Antibody Fv variants against a muconolactone isomerase domain-containing protein

Target, a muconolactone isomerase domain-containing protein from Pseudomonadota: MQVLLHAHLRKPDRMSNQEFFGAWKQESAAVAAGVAAGVIQKVWKVPGRYEVIAIVEVESVEQIDALTHSLPLFKLGYDFMCDFQWTLLGSYEEWSQRLEVLAGE

Starting Fv, with the heavy chain (HC) and light chain (LC) each numbered sequentially: VH: EVQLVQSGAEVKKPGSSVKVSCKASGGNVKSPYSSWVRQAPGQGLEWMGGIIPVFDMINYAQKFQGRVTITADESTSTAYMELSSLRSEDTAVYYCARLIVSFEEPLLVHFSWGQGTLVTVSS VL: NFMLTQPHSVSESPGKTVTISCTRSSGSIGKNDVYWYQQRPGSAPTTVIYRDDKRPSGVPDRFSGSIDSSSNSASLTISGLKTEDEADYYCQSVDSTRRNYVFGGGTKLTVL

Here is the predicted structure of the unmutated complex.
């Protein structure tokens, strides 16, 4: 099933750029692996913000937590600066096919 | 830059197992995904499986499910593939293909390939 | 599972341009990234295109990749053909539902 990830990183005032972006580099390597393996279908960095949008394939709801907890940002203890929002996505084509029934065909 | 060196050629009897290694060296590059691909004589590339160590995820092609074991040792930058219950049709060159992520300019996110390991299974 | 279909062989003269197609049998070609590999006789494959249209360091810019949604295919284009480009070329994608890699059957490029 497809889910949308909206990830926002809040850089703490006391954290250096070297530490913040160094942690993100490790995260980015894991993201590249996810893309290569087909876990992550597409991923984008939002210009001007510390925000990432991704489309992710998961086998179950439980896999969302498993993937999240496996990410370097979480394993390294930087989860406190992560705001992750997951949204389940459905097929618009399947929805369109159902509209004929819902409209009273 | 990054080099992948595989273990040497092997000759095996039917019913035995083979374990092929693939070591990454050079640079400060991590290999966060390792894939194994084989090529029988005169044939195309056939995917066997892959491993993502950070996610504790291993995926096997259905054809090899139950006969293939893929592991990785991050401390030595080495990936392993073991194929059991060997048959004559398993005679092939076995390649590791490992994802290379380099944060240099330009950014490099692509697969590097090992030199291949010939496994010959003869009765 | 989907299949990736490539022409068995293509040929063209030195200095000319060749395009090798890679057609996905089901689902959108754009759903997952496409990779292209070159394999010279007796050698391991090497990556010439990754993530649809990007070149690794050291791959000449006469190699280019593209996606065509209308034909549901990816293409490898090699301009300014050289005799050293004579090789087998494979496309590859991933089936994210099954997390399987899918390879095309390969295309033998002959440079006349």
């Amino acid at each position: 099933m497809q889910v949308l990830l909206h990830a926002h990183l809040r850089k703490p005032d006391r954290m250096s750029n070297q530490e913040f972006f160094g942690a993100w580099k490790q995260e980015s390597a894991a993201v590249a692996a996810g893309v290569a393996a087909g876990v992550i279908q597409k991923v984008w960095k939002v210009p001007g913000r510390y925000e990432v949008i991704a489309i992710v394939e998961v086998e179950s709801v439980e896999q969302i937590d498993a993937l999240t907890h496996s990410l370097p940002l979480f394993k390294l203890g930087y989860d406190f600066m992560c705001d992750f929002q997951w949204t389940l996505l459905g097929s618009y084509e399947e929805w369109s096919q159902r509209l004929e029934v819902l409209a009273g065909e | 830059e990054v080099q992948l060196v595989q273990s040497g050629a092997e000759v095996k009897k039917p019913g035995s197992s083979v374990k092929v290694s693939c070591k990454a060296s050079g640079g400060n590059v991590k290999s966060p995904y390792s894939s194994w691909v084989r090529q029988a004589p005169g044939q195309g590339l056939e995917w066997m499986g892959g491993i993502i160590p950070v996610f504790d995820m291993i995926n096997y092609a259905q054809k090899f499910q139950g006969r293939v074991t893929i592991t990785a040792d991050e401390s030595t930058s080495t990936a392993y593939m073991e194929l059991s219950s060997l048959r004559s049709e398993d005679t092939a060159v076995y390649y590791c293909a490992r994802l290379i992520v380099s944060f240099e300019e330009p950014l490099l996110v692509h697969f590097s390939w090992g030199q291949g390991t010939l496994v010959t299974v003869s009765s | 599972n989907f299949m990736l279909t490539q022409p068995h062989s293509v040929s063209e003269s030195p200095g000319k341009t060749v395009t090798i197609s890679c057609t996905r049998s089901s689902g959108s070609i754009g759903k997952n990234d496409v990779y292209w590999y070159q394999q010279r006789p007796g050698s391991a494959p090497t990556t010439v295109i990754y993530r649809d249209d990007k070149r690794p360091s050291g791959v000449p810019d006469r190699f280019s990749g593209s996606i065509d949604s209308s034909s549901n295919s990816a293409s490898l284009t090699i301009s300014g053909l050289k005799t050293e480009d004579e090789a087998d070329y494979y496309c590859q994608s991933v089936d994210s539902t099954r997390r399987n890699y899918v390879f095309g059957g390969g295309t033998k490029l002959t440079v006349l």

All structures and changes in binding were computed, and none was measured.

1. Swapped into the starting baseline, LC S96T did not alter predicted binding. In CDR-L3, the serine had rested against target G38. Threonine kept that contact and also reached target Q41 and E57, but the wider footprint brought no evident advantage. Serine was retained.

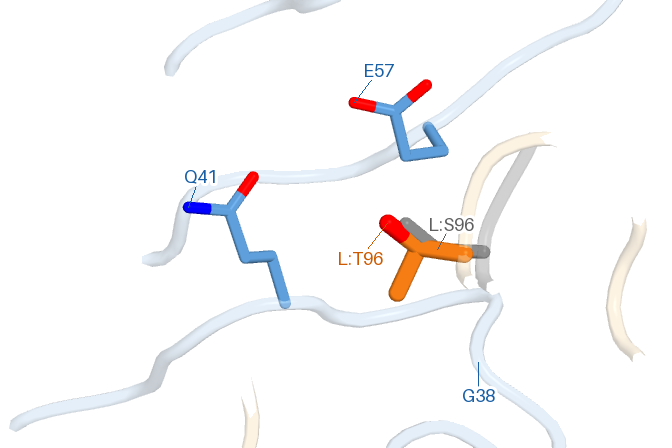
LC S96T beside target G38, Q41 and E57, with the old side chain in gray, the new one in orange and target residues in blue. In every panel, a dashed line is a polar contact in that particular model; the text follows the consensus of the predictions, so the two can differ.

2. Flag on HC L99I with HC F103Y: no change in affinity expected. Both sites lay in CDR-H3. The leucine had packed against target A32 and A36, whereas isoleucine held only A36. The phenylalanine had met target K25 and S28, whereas tyrosine just grazed K25. The thinner contacts did not explain the even result, and neither substitution was kept.

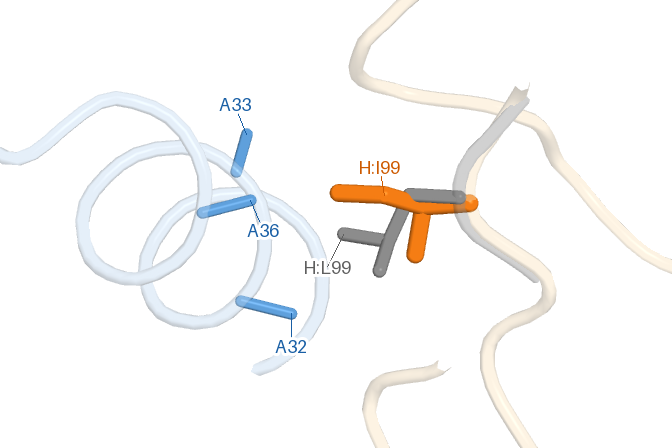
HC L99I with target A32, A33 and A36.

3. Mutant: HC K30I. Predicted verdict: stabilizing for binding. The CDR-H1 lysine had made no lasting contact, while isoleucine settled against A29 on a target helix. A compact hydrophobic group probably covered the alanine methyl better than a flexible, charged one. In CDR-H2, HC I52 picked up target A33, and HC V54 and HC F55 lost target A30. This mutant became the baseline.

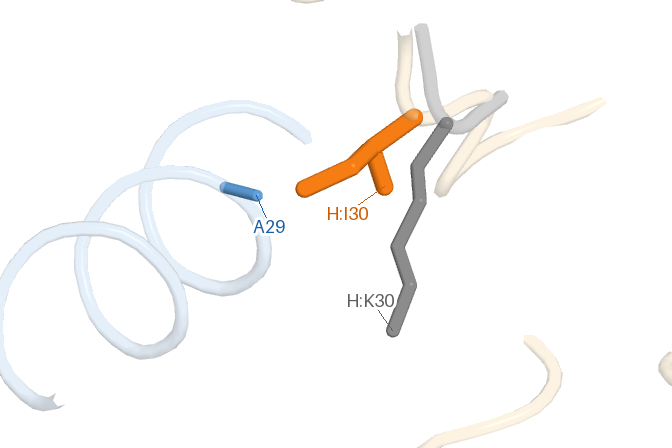
HC K30I with target A29.

4. The LC K31T mutant showed unchanged binding in the prediction. The CDR-L1 lysine had leaned on Q41 in a target strand, and the shorter threonine only brushed target Q41 and K42. A new hydrogen bond from LC S96 to the backbone of target G38 may have offset the lost packing. The baseline stood.

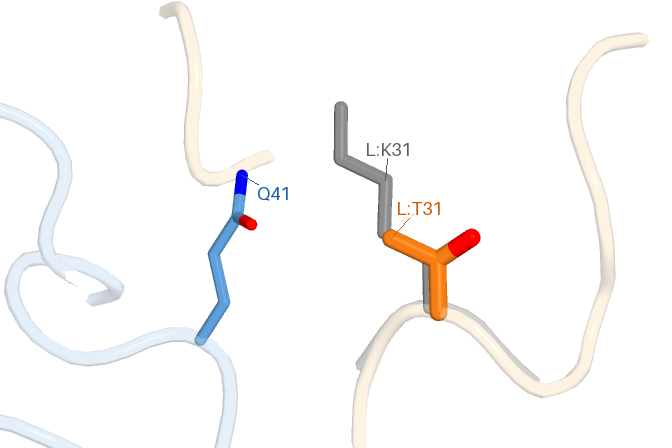
LC K31T with target Q41.

5. Computationally, the Fv carrying HC P32W bound less favorably than the baseline. The CDR-H1 proline had sat on target A29 and A33, and tryptophan extended this to A30 and P72. Although CDR-H3 also gained contacts, HC I30 lost target A29, and HC Y33 lost target A33 and A36. The bulky indole appeared to win its place at its neighbors' expense. Proline stayed.

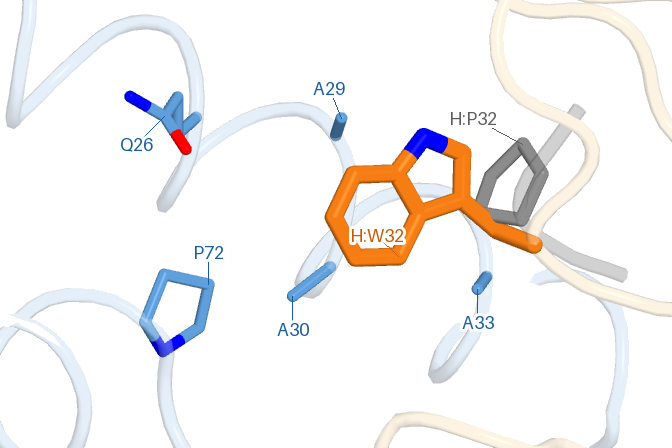
HC P32W among target Q26, A29, A30, A33 and P72.

6. Introduced together into the baseline, HC L108Q and LC S96N boosted predicted binding. In this baseline the serine only skimmed target G38, Q41 and E57. Asparagine hydrogen-bonded to the G38 backbone and packed against the other two, a plausible fit for an amide at a polar site with accessible main chain. HC position 108, in CDR-H3, had no persistent target contact as either residue. The contacts pointed toward asparagine, but neither substitution was tested alone. Both were carried forward.

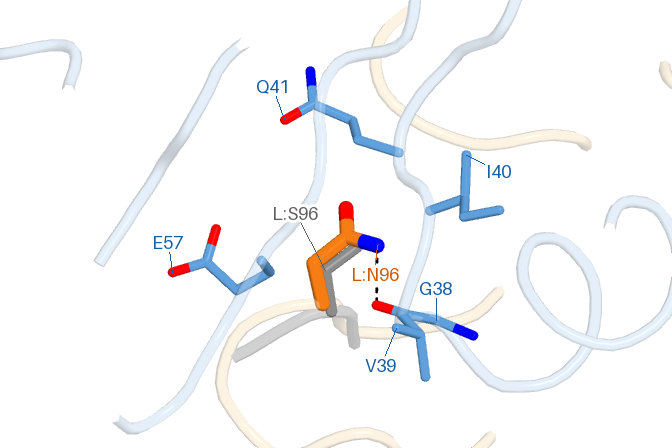
LC S96N with target G38, V39, I40, Q41 and E57.

7. Flag on LC Y101L: predicted affinity gain. The CDR-L3 tyrosine had packed against target A36 and hydrogen-bonded to its backbone. Leucine gave up the bond and hardly reached A36, so its own contacts did not explain the gain. Nearby, however, LC V94 gained packing against target A37, suggesting that the smaller residue let the loop sit better against the helix. Leucine joined the baseline.

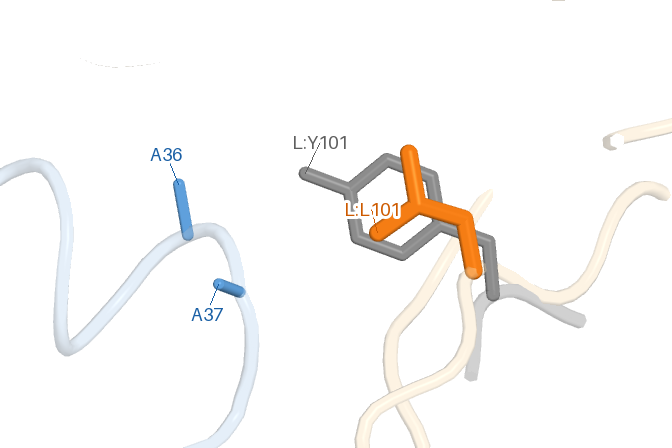
LC Y101L with target A36 and A37.

8. The mutant combining HC I30M and LC G30Q showed essentially unchanged binding as modelled. Methionine preserved the isoleucine's contact with target A29 and added Q26, consistent with either hydrophobic residue serving there. In CDR-L1, a faint contact with target K42 became a backbone hydrogen bond. These additions produced no net benefit, and the pair was dropped.

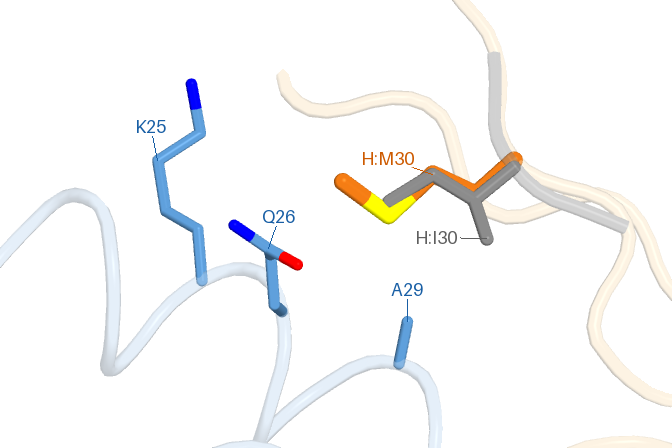
HC I30M with target K25, Q26 and A29.

9. The Fv carrying HC I52V was computed to bind comparably to the baseline. Isoleucine had spanned target A33 and A37, one helical turn apart, while the shorter valine reached only A33. HC F55 also lost target S70, and LC R99 lost its salt bridge to target E59. Why these losses were tolerated was unclear from the contacts. Isoleucine was retained.

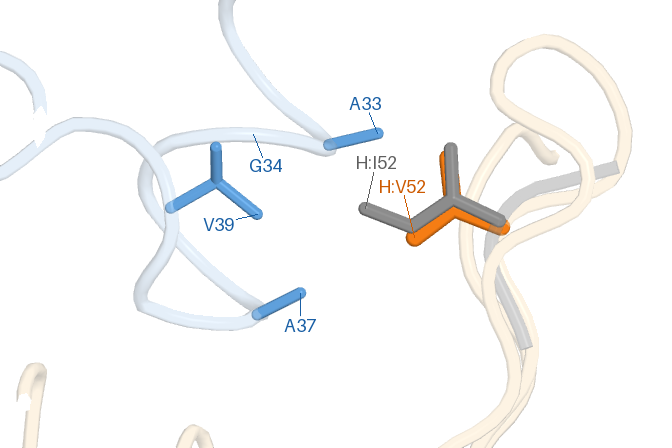
HC I52V with target A33, G34, A37 and V39.

10. Placed in the baseline, HC Y33E severely impaired predicted binding. The CDR-H1 tyrosine had covered target A33, A36 and A37, and glutamate held only A33. HC V101 also lost target A29, and scattered gains elsewhere did not compensate. The likely cause was the exchange of a broad ring for a carboxylate, which is costly to bury against alanines that offer no countercharge. The substitution was discarded.

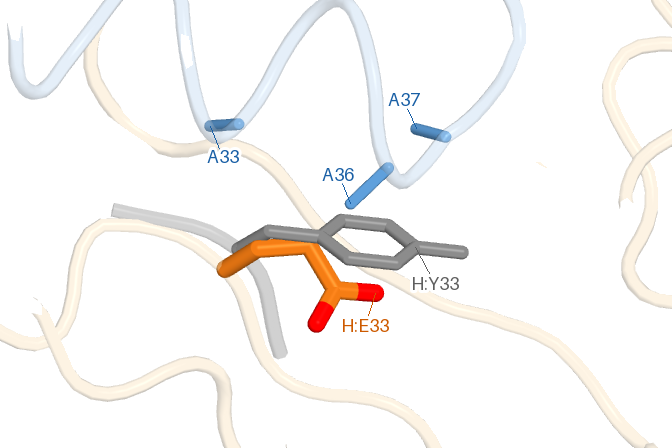
HC Y33E with target A33, A36 and A37.

11. Mutant: HC P32I. Predicted verdict: destabilizing for binding. Isoleucine touched target A29 and A33 just as proline had, but HC Y33 and HC I52 both came away from target A33. As with tryptophan, a larger replacement disturbed the surrounding packing. Proline's compact ring and restricted backbone may have held the loop in a useful shape, and it remained in the baseline.

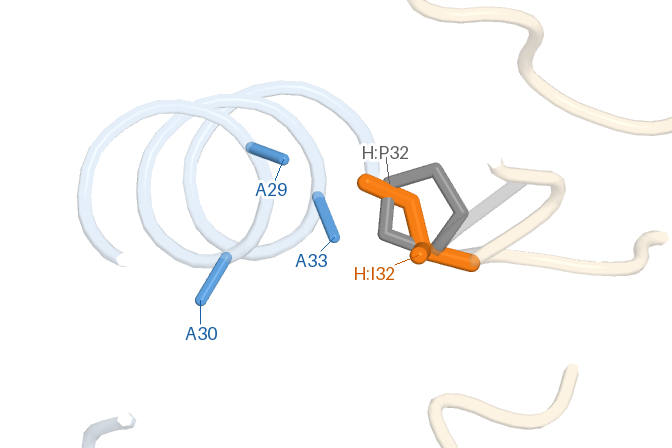
HC P32I with target A29, A30 and A33.

12. Flag on HC F111V with LC N96Y: large predicted affinity loss. In CDR-H3, valine lost the phenylalanine's marginal contact with target A36. In CDR-L3, tyrosine lay against target G38 and Q41 but lacked the asparagine's hydrogen bond to G38 and its contact with E57. LC K31 also lost target Q41, and LC V94 lost target A37. Disruption of the polar site was a reasonable explanation, although the HC phenylalanine could also have supported the loops from within. The two effects could not be separated, and neither substitution was kept.

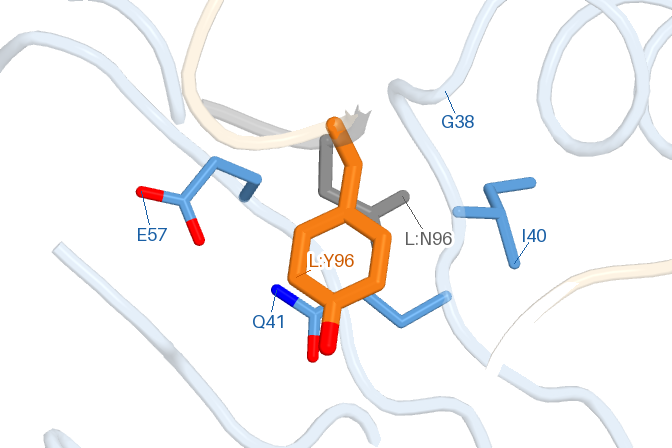
LC N96Y with target G38, I40, Q41 and E57.

13. The mutant with HC L99Y and LC G30E showed reduced binding in the prediction. Tyrosine kept the leucine's contacts with target A32 and A36, while HC I52 lost target A33 and HC V54 gained target A30. LC E30 made a backbone hydrogen bond to target K42, which glycine had scarcely touched, and LC D33 gained a salt bridge to the same lysine. Crowding by the tyrosine was possible, but the contacts did not clearly implicate either substitution. The baseline was unchanged.

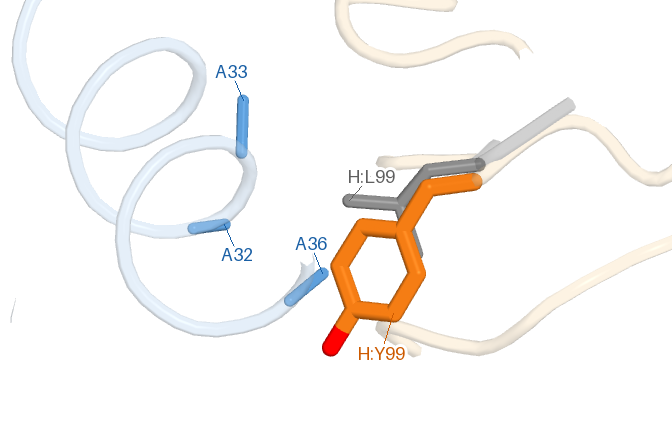
HC L99Y with target A32, A33 and A36.

14. Computationally, HC L99V bound unfavorably compared with the baseline. Valine lost target A32 and kept only a glancing contact with A36, probably because it was too short to bridge them as leucine had. The salt bridge between LC D33 and target K42 appeared here too, again without rescuing the mutant. Leucine stayed.

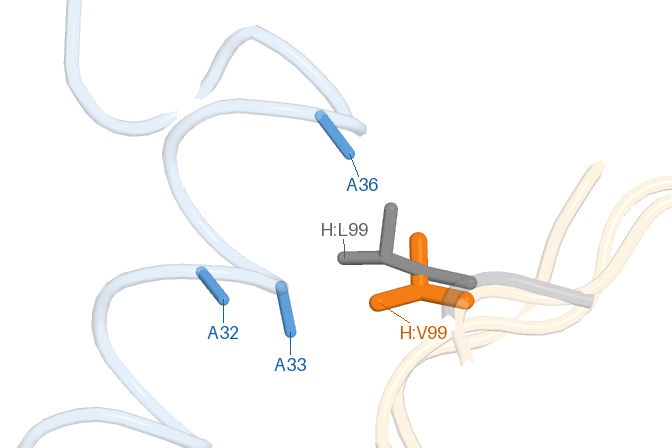
HC L99V with target A32, A33 and A36.

15. Swapped into the baseline alone, HC L99I weakened predicted binding. Leucine's packing against target A32 and A36 dwindled to light touches. Because the two residues are isomers, shape seemed to matter, with branching next to the backbone fitting poorly in both isoleucine and valine. The same substitution had been tolerated in mutant 2, but alongside HC F103Y and on an earlier baseline. It was not adopted.

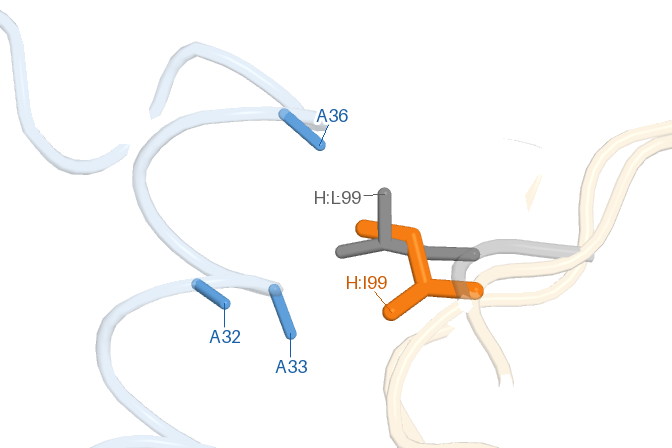
HC L99I with target A32, A33 and A36.

16. Set into the baseline, LC V94T sharply reduced predicted binding. The CDR-L3 valine had packed against target A37 and G38, where the helix gave way to a loop. Threonine made only slight contact with target A36, A37 and G38. LC N96 lost its hydrogen bond to target G38, and both it and LC K31 lost target Q41, while LC R98 moved onto G38 and Q41. Replacing a methyl with a hydroxyl at this nonpolar spot apparently unsettled the surrounding loop. Valine was retained.

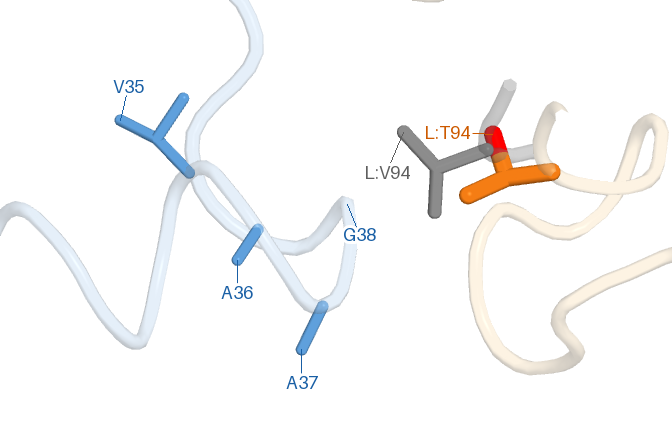
LC V94T with target V35, A36, A37 and G38.

The best design overall was mutant 7, which carried HC K30I, HC L108Q, LC S96N and LC Y101L. It was predicted to bind far better than the starting Fv, with a confidently modelled interface.

Final sequence: VH: EVQLVQSGAEVKKPGSSVKVSCKASGGNVISPYSSWVRQAPGQGLEWMGGIIPVFDMINYAQKFQGRVTITADESTSTAYMELSSLRSEDTAVYYCARLIVSFEEPLQVHFSWGQGTLVTVSS VL: NFMLTQPHSVSESPGKTVTISCTRSSGSIGKNDVYWYQQRPGSAPTTVIYRDDKRPSGVPDRFSGSIDSSSNSASLTISGLKTEDEADYYCQSVDNTRRNLVFGGGTKLTVL

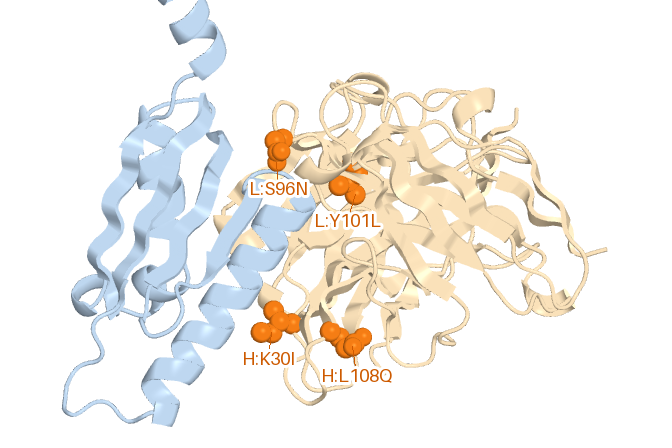
The final complex, with the target in pale blue, the Fv in pale orange and side chains that differ from the start as orange spheres.

The predictions favored close-fitting, uncharged cover for the target's alanine-rich helix from A29 to A37. That meant a hydrophobic residue at HC position 30, compact HC P32, aromatic HC Y33, the reach and shape of HC L99, and nonpolar LC V94 at the helix end. Leucine was preferred to tyrosine at LC position 101. Beside this patch, the favored design placed the small amide of LC N96 at the backbone of target G38, though it arrived together with HC Q108. Other contacts were never varied, including HC F55 against target A30, L67, S70 and L71, and the polar bonds from LC R99 to target E57, E59 and Q63.

The predictions disfavored a negative charge at HC position 33, a hydroxyl at LC position 94, larger residues at HC position 32 and, on the final baseline, beta-branched residues at HC position 99. Extra contacts alone were a poor guide, so a substitution was best judged by whether its neighbors also stayed seated on the target.